A helical leucine, set between a loop and an aspartate, marks the middle of this binding site. It belongs to the target, a plant O-methyltransferase dimerisation domain-containing protein from rosids, and the binder is a 94-residue miniprotein. All structures and binding effects here come from computation, and none is an experimental observation.

Target sequence: MGSDQLEVIVDLKRPKQEESFCYAVQLLSTNILIKSLQATIELGIFDIIAKAGEGAKLSALEIVAQLPTNNLDAVVMVDRILRMLAGHSVLTCSVVADNQRVYSHNNVSKCFVTHEDGVSLGSLISLLDDKVYSDSWGRKCGWRHV

Starting binder: SAIEAQYERMKALLNDDDADLDELDELIIRFDQVLINNGASRGSIQAFRLAIPPMRRFIRLRKERRNGSPEEQRYLARRRRNVIATLKFIVSQQ

The two are predicted to dock like this:
């Protein structure tokens, strides 16, 4: 008798409101996740990691060294993007000596590596982004829809 | 295979500048049925169905913007390429 009442009390006080709030917060973060994934695909980062070999673990610095960029903030931005993906299990992040983050493929991120026939799942995400996100992201990055 | 044959029909339609939405909708229904009937994975069927609205939007935009600027034509070409690549990826998973 007492354990059933305690479970009901806990449900009423905590789990439903916290679950709804957590779900609402998760909805807000979904936009950031998709934008992070799109940026990673467009930069070719998944292919850079794949070219380093099976099981390769690369830091953001090692990845940016292979990008055509002269933006001094690119390392910080790439690390932030990849940490967001890893936090959602889209990519694997490991910590090595001196608290350095390194990134490697998992079964999810491998879907975005370009196959020998030139295709990946990235084309679907590019199709899905074209409405509101494309307009906002395009203005920020100098991209325009006419 | 039946999936590959249907992919080639869909690709040909997407590359035909005169193809319309009714023709696309017929092929969409058939490709969905071919995926199901040939045991395509749940992820492959879901990916195809997610691609349906943007595929239909491509056909509409191509018709509306037939005389559009070079910039608009590059945008439409990129969208066509991404639709075809998505279908090709789905076929490669079989």
């Amino acid at each position: 008798m007492g354990s059933d009442q305690l479970e009901v009390i806990v449900d009423l006080k905590r789990p439903k409101q916290e679950e709804s709030f957590c779900y609402a917060v998760q909805l807000l973060s979904t936009n950031i996740l998709i934008k992070s994934l799109q940026a990673t695909i467009e930069l070719g980062i998944f292919d850079i990691i794949a070219k380093a070999g099976e099981g390769a673990k690369l830091s953001a610095l090692e990845i940016v060294a292979q990008l055509p960029t002269n933006n001094l903030d690119a390392v910080v931005m790439v690390d932030r993007i990849l940490r967001m993906l890893a936090g959602h299990s889209v990519l694997t992040c490991s910590v090595v000596a001196d608290n350095q983050r390194v990134y490697s493929h998992n079964n999810v991120s491998k879907c975005f590596v370009t196959h020998e026939d030139g295709v990946s799942l990235g084309s679907l995400i590019s199709l899905l982004d074209d409405k509101v996100y494309s307009d906002s992201w395009g203005r920020k990055c100098g991209w325009r829809h006419v | 295979s039946a999936i590959e044959a249907q992919y080639e029909r869909m690709k040909a339609l997407l590359n035909d500048d005169d193809a319309d939405l009714d023709e696309l909708d017929e092929l969409i229904i058939r490709f969905d049925q071919v995926l199901i009937n040939n045991g395509a994975s749940r992820g492959s069927i879901q990916a195809f169905r997610l691609a349906i609205p943007p595929m239909r939007r491509f056909i509409r935009l191509r018709k509306e913007r037939r005389n559009g600027s070079p910039e608009e034509q590059r945008y439409l070409a990129r969208r066509r390429r991404n639709v075809i690549a998505t279908l090709k990826f789905i076929v490669s998973q079989q």

That leucine is target L127, met at the start by binder P54 on helix 3 and N82 and V83 on helix 4. Binder Y75 and R79 engage the aspartate, target D130, while binder F89 lies against the loop around target V119. Each step modifies the current lead, the best design so far.

Problem 1. What follows from P54→F on binder helix 3?

Solution. The substitution is computed to be strongly unfavorable. Proline rests against target L127, whereas the phenylalanine variant cannot be placed reliably on the target. The aromatic ring may be too large for the space.

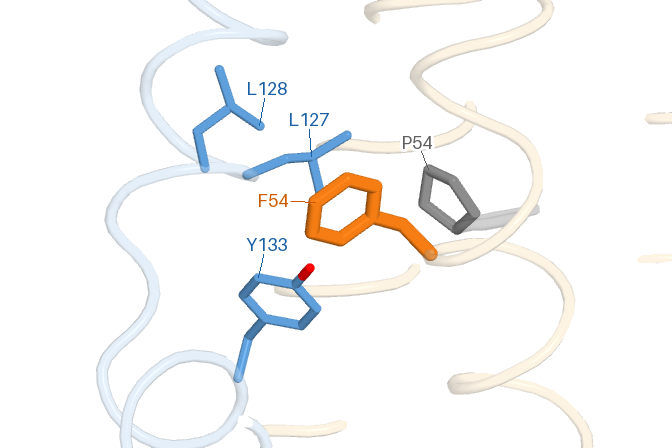
Binder P54→F near target L127, L128 and Y133, with the old side chain gray, the new one orange and target residues blue. Dashes in these pictures mark polar contacts in a single prediction; the discussion ignores those that don't recur across predictions.

Problem 2. How does the binder fare with L50→D/A51→P/K88→R/S92→T, spread over helices 3 and 4?

Solution. This set is computed to be highly unfavorable, leaving no dependable binding mode. In the lead, binder L50 covers target L124, and binder K88 hydrogen-bonds to the target D117 backbone. A charge facing leucine and a proline within a helix are both plausible liabilities, though neither is isolated.

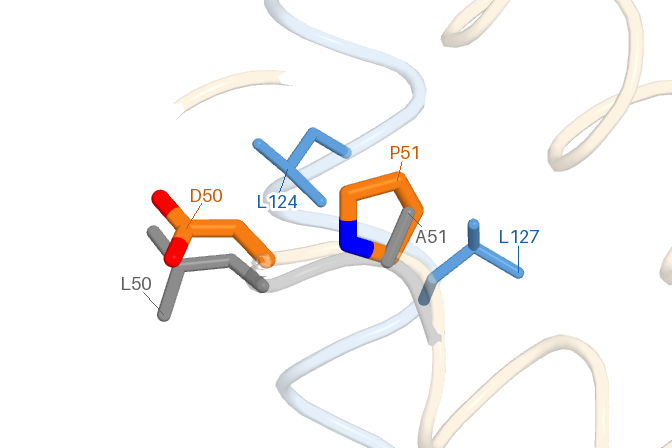
Binder L50→D/A51→P, overlaid on the earlier design's pose, with target L124 and L127.

Problem 3. What is the effect of A47→L/R57→I/N82→K/K88→N on the same two helices?

Solution. The computed effect is very unfavorable. Binder N82 originally lies against target S123 and L127, and binder K88 against target D117 and V119, while the other two positions only graze the surface. The variant's placement is uncertain, so the contacts cannot single out a cause.

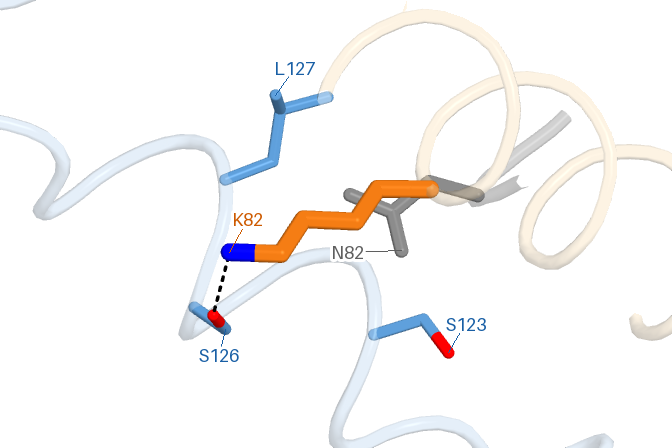
Binder N82→K with target S123, S126 and L127.

Problem 4. Does A47→R on binder helix 3 help or hurt?

Solution. It is computed to be strongly unfavorable. The alanine just brushes target L124, and with arginine no convincing complex emerges. A long, charged side chain probably fits poorly beside this nonpolar patch.

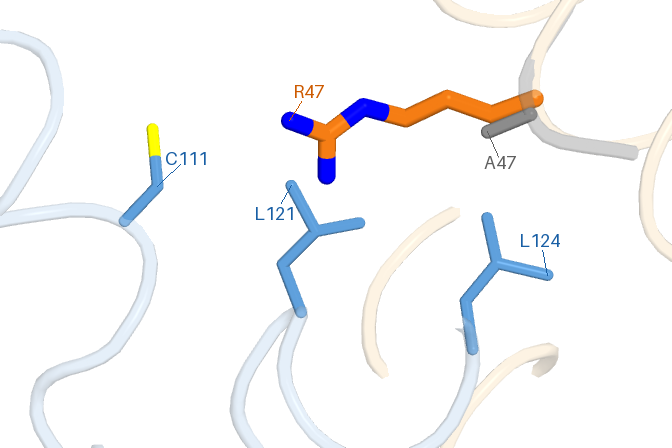
Binder A47→R, superimposed on the earlier design's pose, with target C111, L121 and L124.

Problem 5. What does R30→A do on binder helix 2?

Solution. The change is computed to be about neutral and is not kept. Neither residue makes lasting contact with the target, which likely explains the indifference.

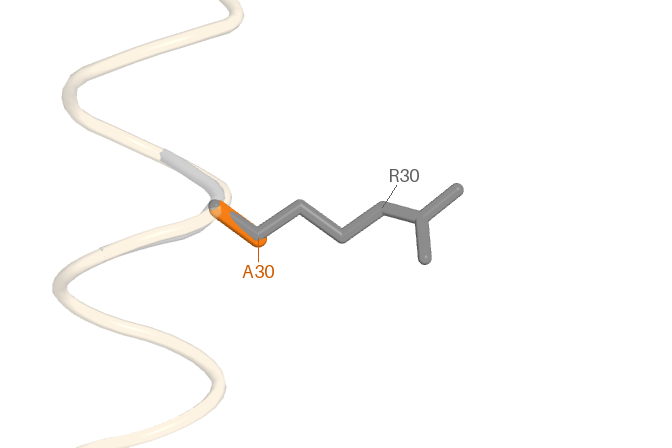
Binder R30→A, with the old binder laid onto the new pose and no target residue near enough to draw.

Problem 6. How does L50→W on binder helix 3 compare with the current lead?

Solution. Tryptophan is computed to be unfavorable. The fit of binder L50 against target L124 gives way to an ill-defined complex. Both side chains are hydrophobic, so size or shape seems to matter here.

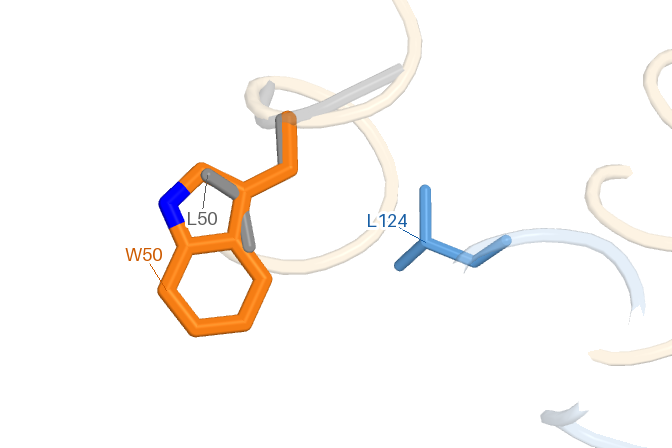
Binder L50→W, overlaid on the earlier design's pose, with target L124.

Problem 7. What happens with T86→V on binder helix 4?

Solution. This step is computed to be unfavorable. Threonine hydrogen-bonds to target S123 and to the backbone of target L124, against which it also packs. Valine has a similar shape but no hydroxyl, and the variant finds no reliable position, suggesting that those polar bonds help seat the helix.

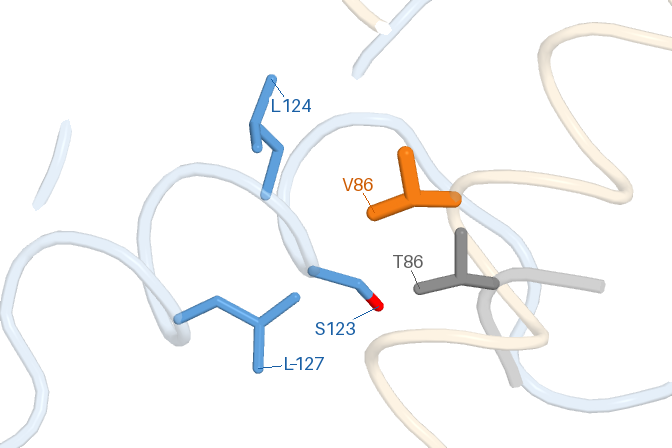
Binder T86→V with target S123, L124 and L127.

Problem 8. What comes of S92→R, near the end of binder helix 4?

Solution. Arginine is computed to be favorable, and this variant becomes the current lead. Serine hardly reaches target H115 and D117. As the binder shifts, arginine lies against H115, forms a salt bridge with D117 and hydrogen-bonds to the target V119 backbone. Its length and positive charge appear well matched to this acidic loop.

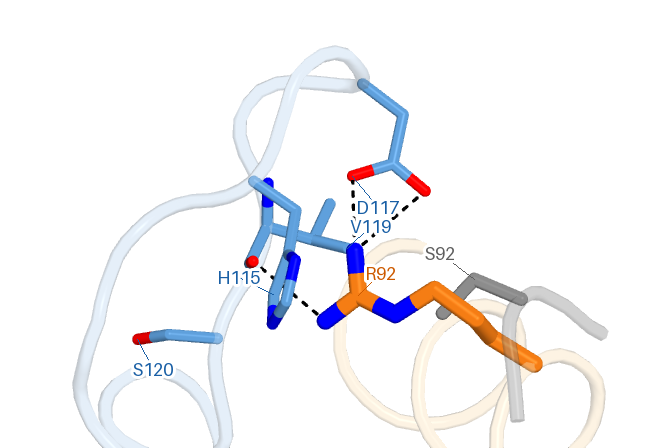
Binder S92→R with target H115, D117, V119 and S120.

Problem 9. With binder R92 in place, how does P54→F fare?

Solution. Once more it is computed to be strongly unfavorable. Proline's contact with target L127 is traded for an uncertain docking, so the new arginine does not rescue the ring.

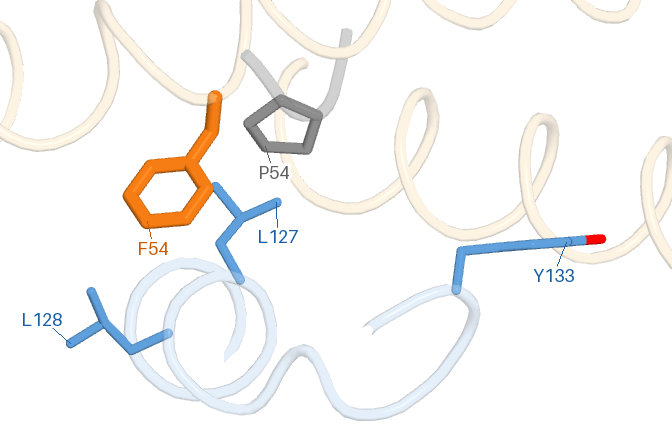
Binder P54→F beside target L127, L128 and Y133.

Problem 10. What results from P54→K/R60→E/R65→L/V83→I on binder helices 3 and 4?

Solution. Together they are computed to be favorable, and all are carried forward. The binder repositions, and its K54 reaches target L128 as well as L127, presumably through lysine's flexible hydrocarbon stem. Binder L65 meets target Y133, where arginine had no steady partner. Binder I83 keeps valine's contact with target L127, and position 60 stays out of the interface. Broader nonpolar coverage may explain the gain, but no substitution can be credited alone.

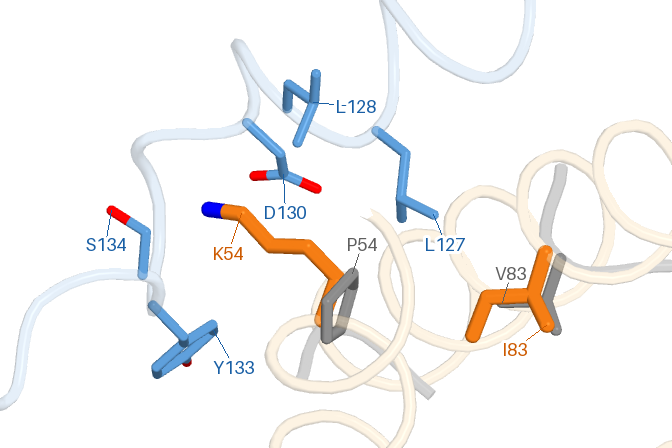
Binder P54→K/V83→I with target L127, L128, D130, Y133 and S134.

Problem 11. How does the current lead respond to A47→Y/K54→Y/L61→Q/K88→E?

Solution. The combination is computed to be very unfavorable, with no trustworthy bound arrangement. Beforehand, binder K54 covers target L127 and L128, binder L61 meets target Y133, and binder K88 adjoins target D117 and V119. Crowding by tyrosines, a lost hydrophobic contact or repulsion between glutamate and D117 could each contribute.

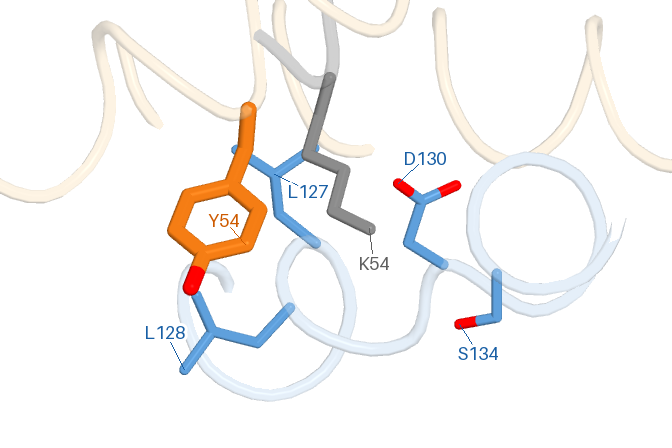
Binder K54→Y with target L127, L128, D130 and S134.

Problem 12. What does binder K54→F do by itself?

Solution. It is computed to be highly unfavorable. Phenylalanine touches target L127 and L128 just as lysine does, so the contacts do not explain the loss. With steps 1 and 9, however, it suggests that this position poorly accommodates a rigid aromatic ring, despite its nonpolar neighbors.

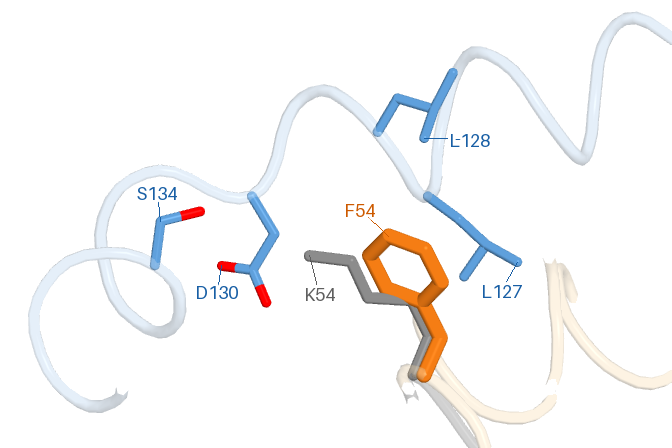
Binder K54→F with target L127, L128, D130 and S134.

Problem 13. Where does A51→S/K54→Q/L65→M/R92→K leave the binder?

Solution. The outcome is computed to be strongly unfavorable. Binder S51 and Q54 keep their predecessors' contacts, and K92 retains the salt bridge to target D117 but not the hydrogen bond to target V119. The binder moves, and although its R79 gains target L127, its M65 and L61 leave target Y133 and its L50 leaves target L124. Loosening along helix 3 is a likely cause.

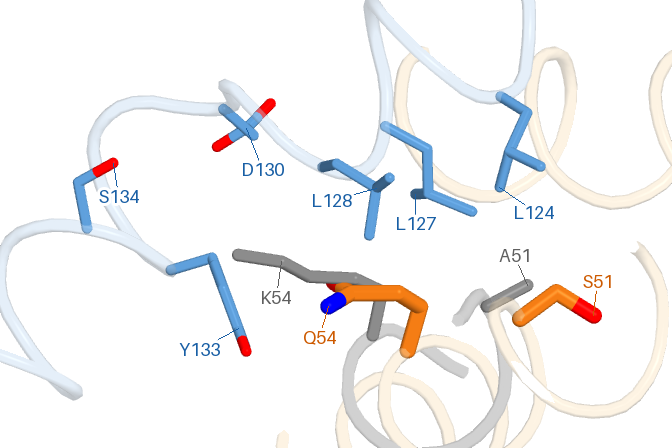
Binder A51→S/K54→Q with target L124, L127, L128 and Y133.

Problem 14. What is the result of R57→E/R78→K/N82→Q/A85→Q, mostly on binder helix 4?

Solution. These substitutions are computed to be unfavorable. Binder E57 brings a negative charge near target D130, Q82 adds contact with target S126, Q85 only skims the target V119 that alanine rested on, and K78 remains unengaged. In the shifted complex, binder E72 and R79 gain contacts with target W143 and L127, respectively, but binder L61 and L65 lose target Y133. Repulsion and lost packing may outweigh the gains.

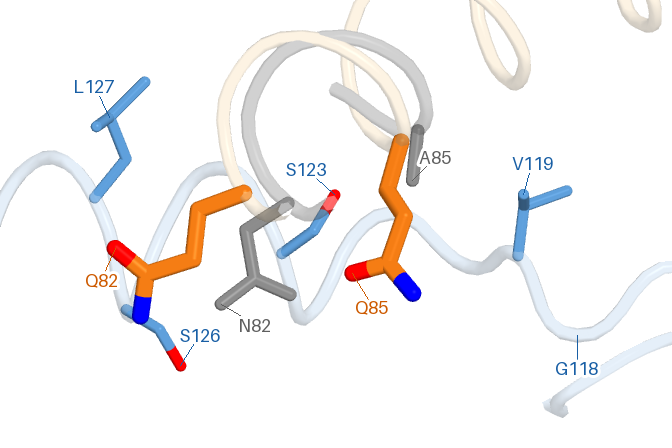
Binder N82→Q/A85→Q with target G118, V119, S123, S126 and L127.

Problem 15. What if R92→S restores the binder's original residue?

Solution. The reversal is computed to be unfavorable. Serine keeps only a faint touch on target D117, giving up the salt bridge and the bond to the target V119 backbone. The binder also shifts, its L50 losing target L124 and its A85 losing V119. This supports the reading that arginine anchors the end of helix 4.

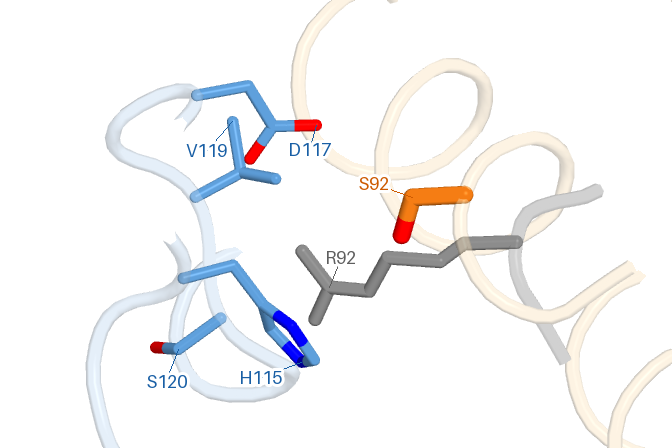
Binder R92→S with target H115, D117, V119 and S120.

Problem 16. How does K88→Y on binder helix 4 turn out?

Solution. Tyrosine here is computed to be very unfavorable. Lysine runs alongside target D117 and V119, whereas the variant has no well-defined placement. A flexible, positive side chain probably suits this loop better than a bulky neutral ring.

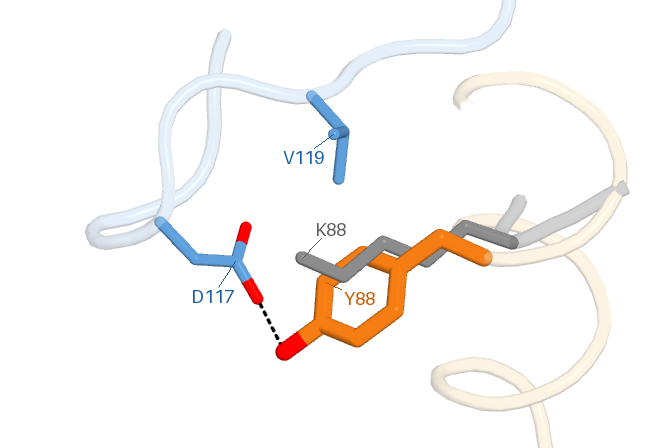
Binder K88→Y with target D117 and V119.

Problem 17. What effect does R92→T have on the current lead?

Solution. Its computed effect is unfavorable. Like serine, threonine scarcely reaches target D117, and binder A85 again loses target V119. A short hydroxyl side chain seems unable to replace arginine's reach and charge.

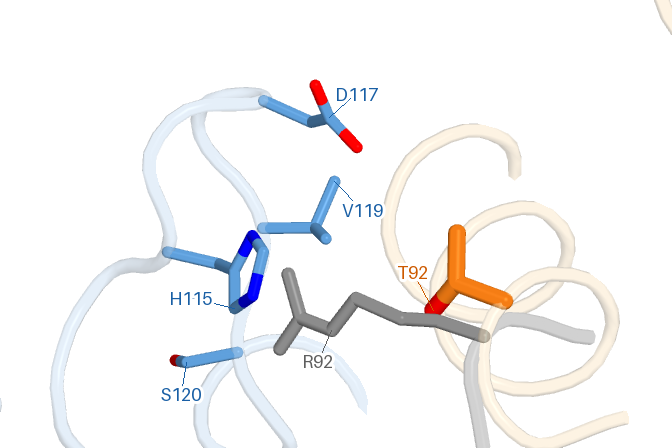
Binder R92→T with target H115, D117, V119 and S120.

Problem 18. What follows from A85→L on binder helix 4?

Solution. Leucine is computed to be favorable and is kept. It maintains alanine's contact with target V119 and extends to target S123. Binder N82 gains packing against S123, and binder F89 and R92 against V119, although binder K88 loses target D117 and R92 loses target H115. The larger nonpolar side chain plausibly fills a gap between helix and loop.

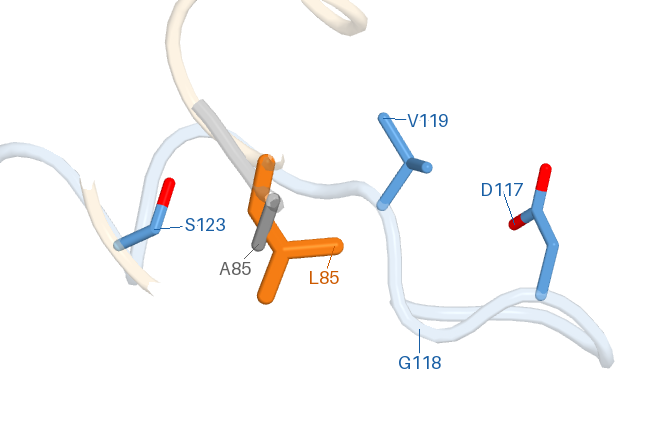
Binder A85→L with target D117, G118, V119 and S123.

The best design overall carries P54→K/R60→E/R65→L/V83→I/A85→L/S92→R. It is computed to be far more favorable than the start, and its interface is predicted with confidence.

Final binder: SAIEAQYERMKALLNDDDADLDELDELIIRFDQVLINNGASRGSIQAFRLAIPKMRRFIELRKELRNGSPEEQRYLARRRRNIILTLKFIVRQQ

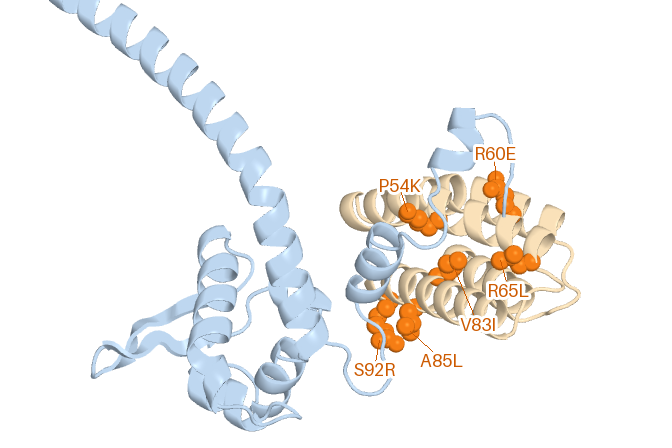
The whole final complex, with the target pale blue, the binder pale orange and side chains that differ from the start as orange spheres.

The predictions favor a binder that covers target L124, L127 and L128 with aliphatic side chains, as L50, K54 and I83 do, and meets target Y133 with leucines at 61 and 65. In the final model, binder K54 also forms a salt bridge with target D135, while Y75 and R79 hold target D130. Along helix 4, the models favor threonine's hydroxyl at 86 for target S123 and L124, leucine at 85 for target V119, and arginine at 92 for target D117. Binder K88 and F89 complete the cover of V119, though F89, like Y75 and R79, is never varied.

The predictions argue against aromatic rings at binder positions 50, 54 and 88, arginine at 47, valine at 86 and short side chains at 92. More tentatively, since the evidence comes from combined substitutions, they also discourage acidic residues near target D117 or D130 and changes that draw helix 3 away from target Y133.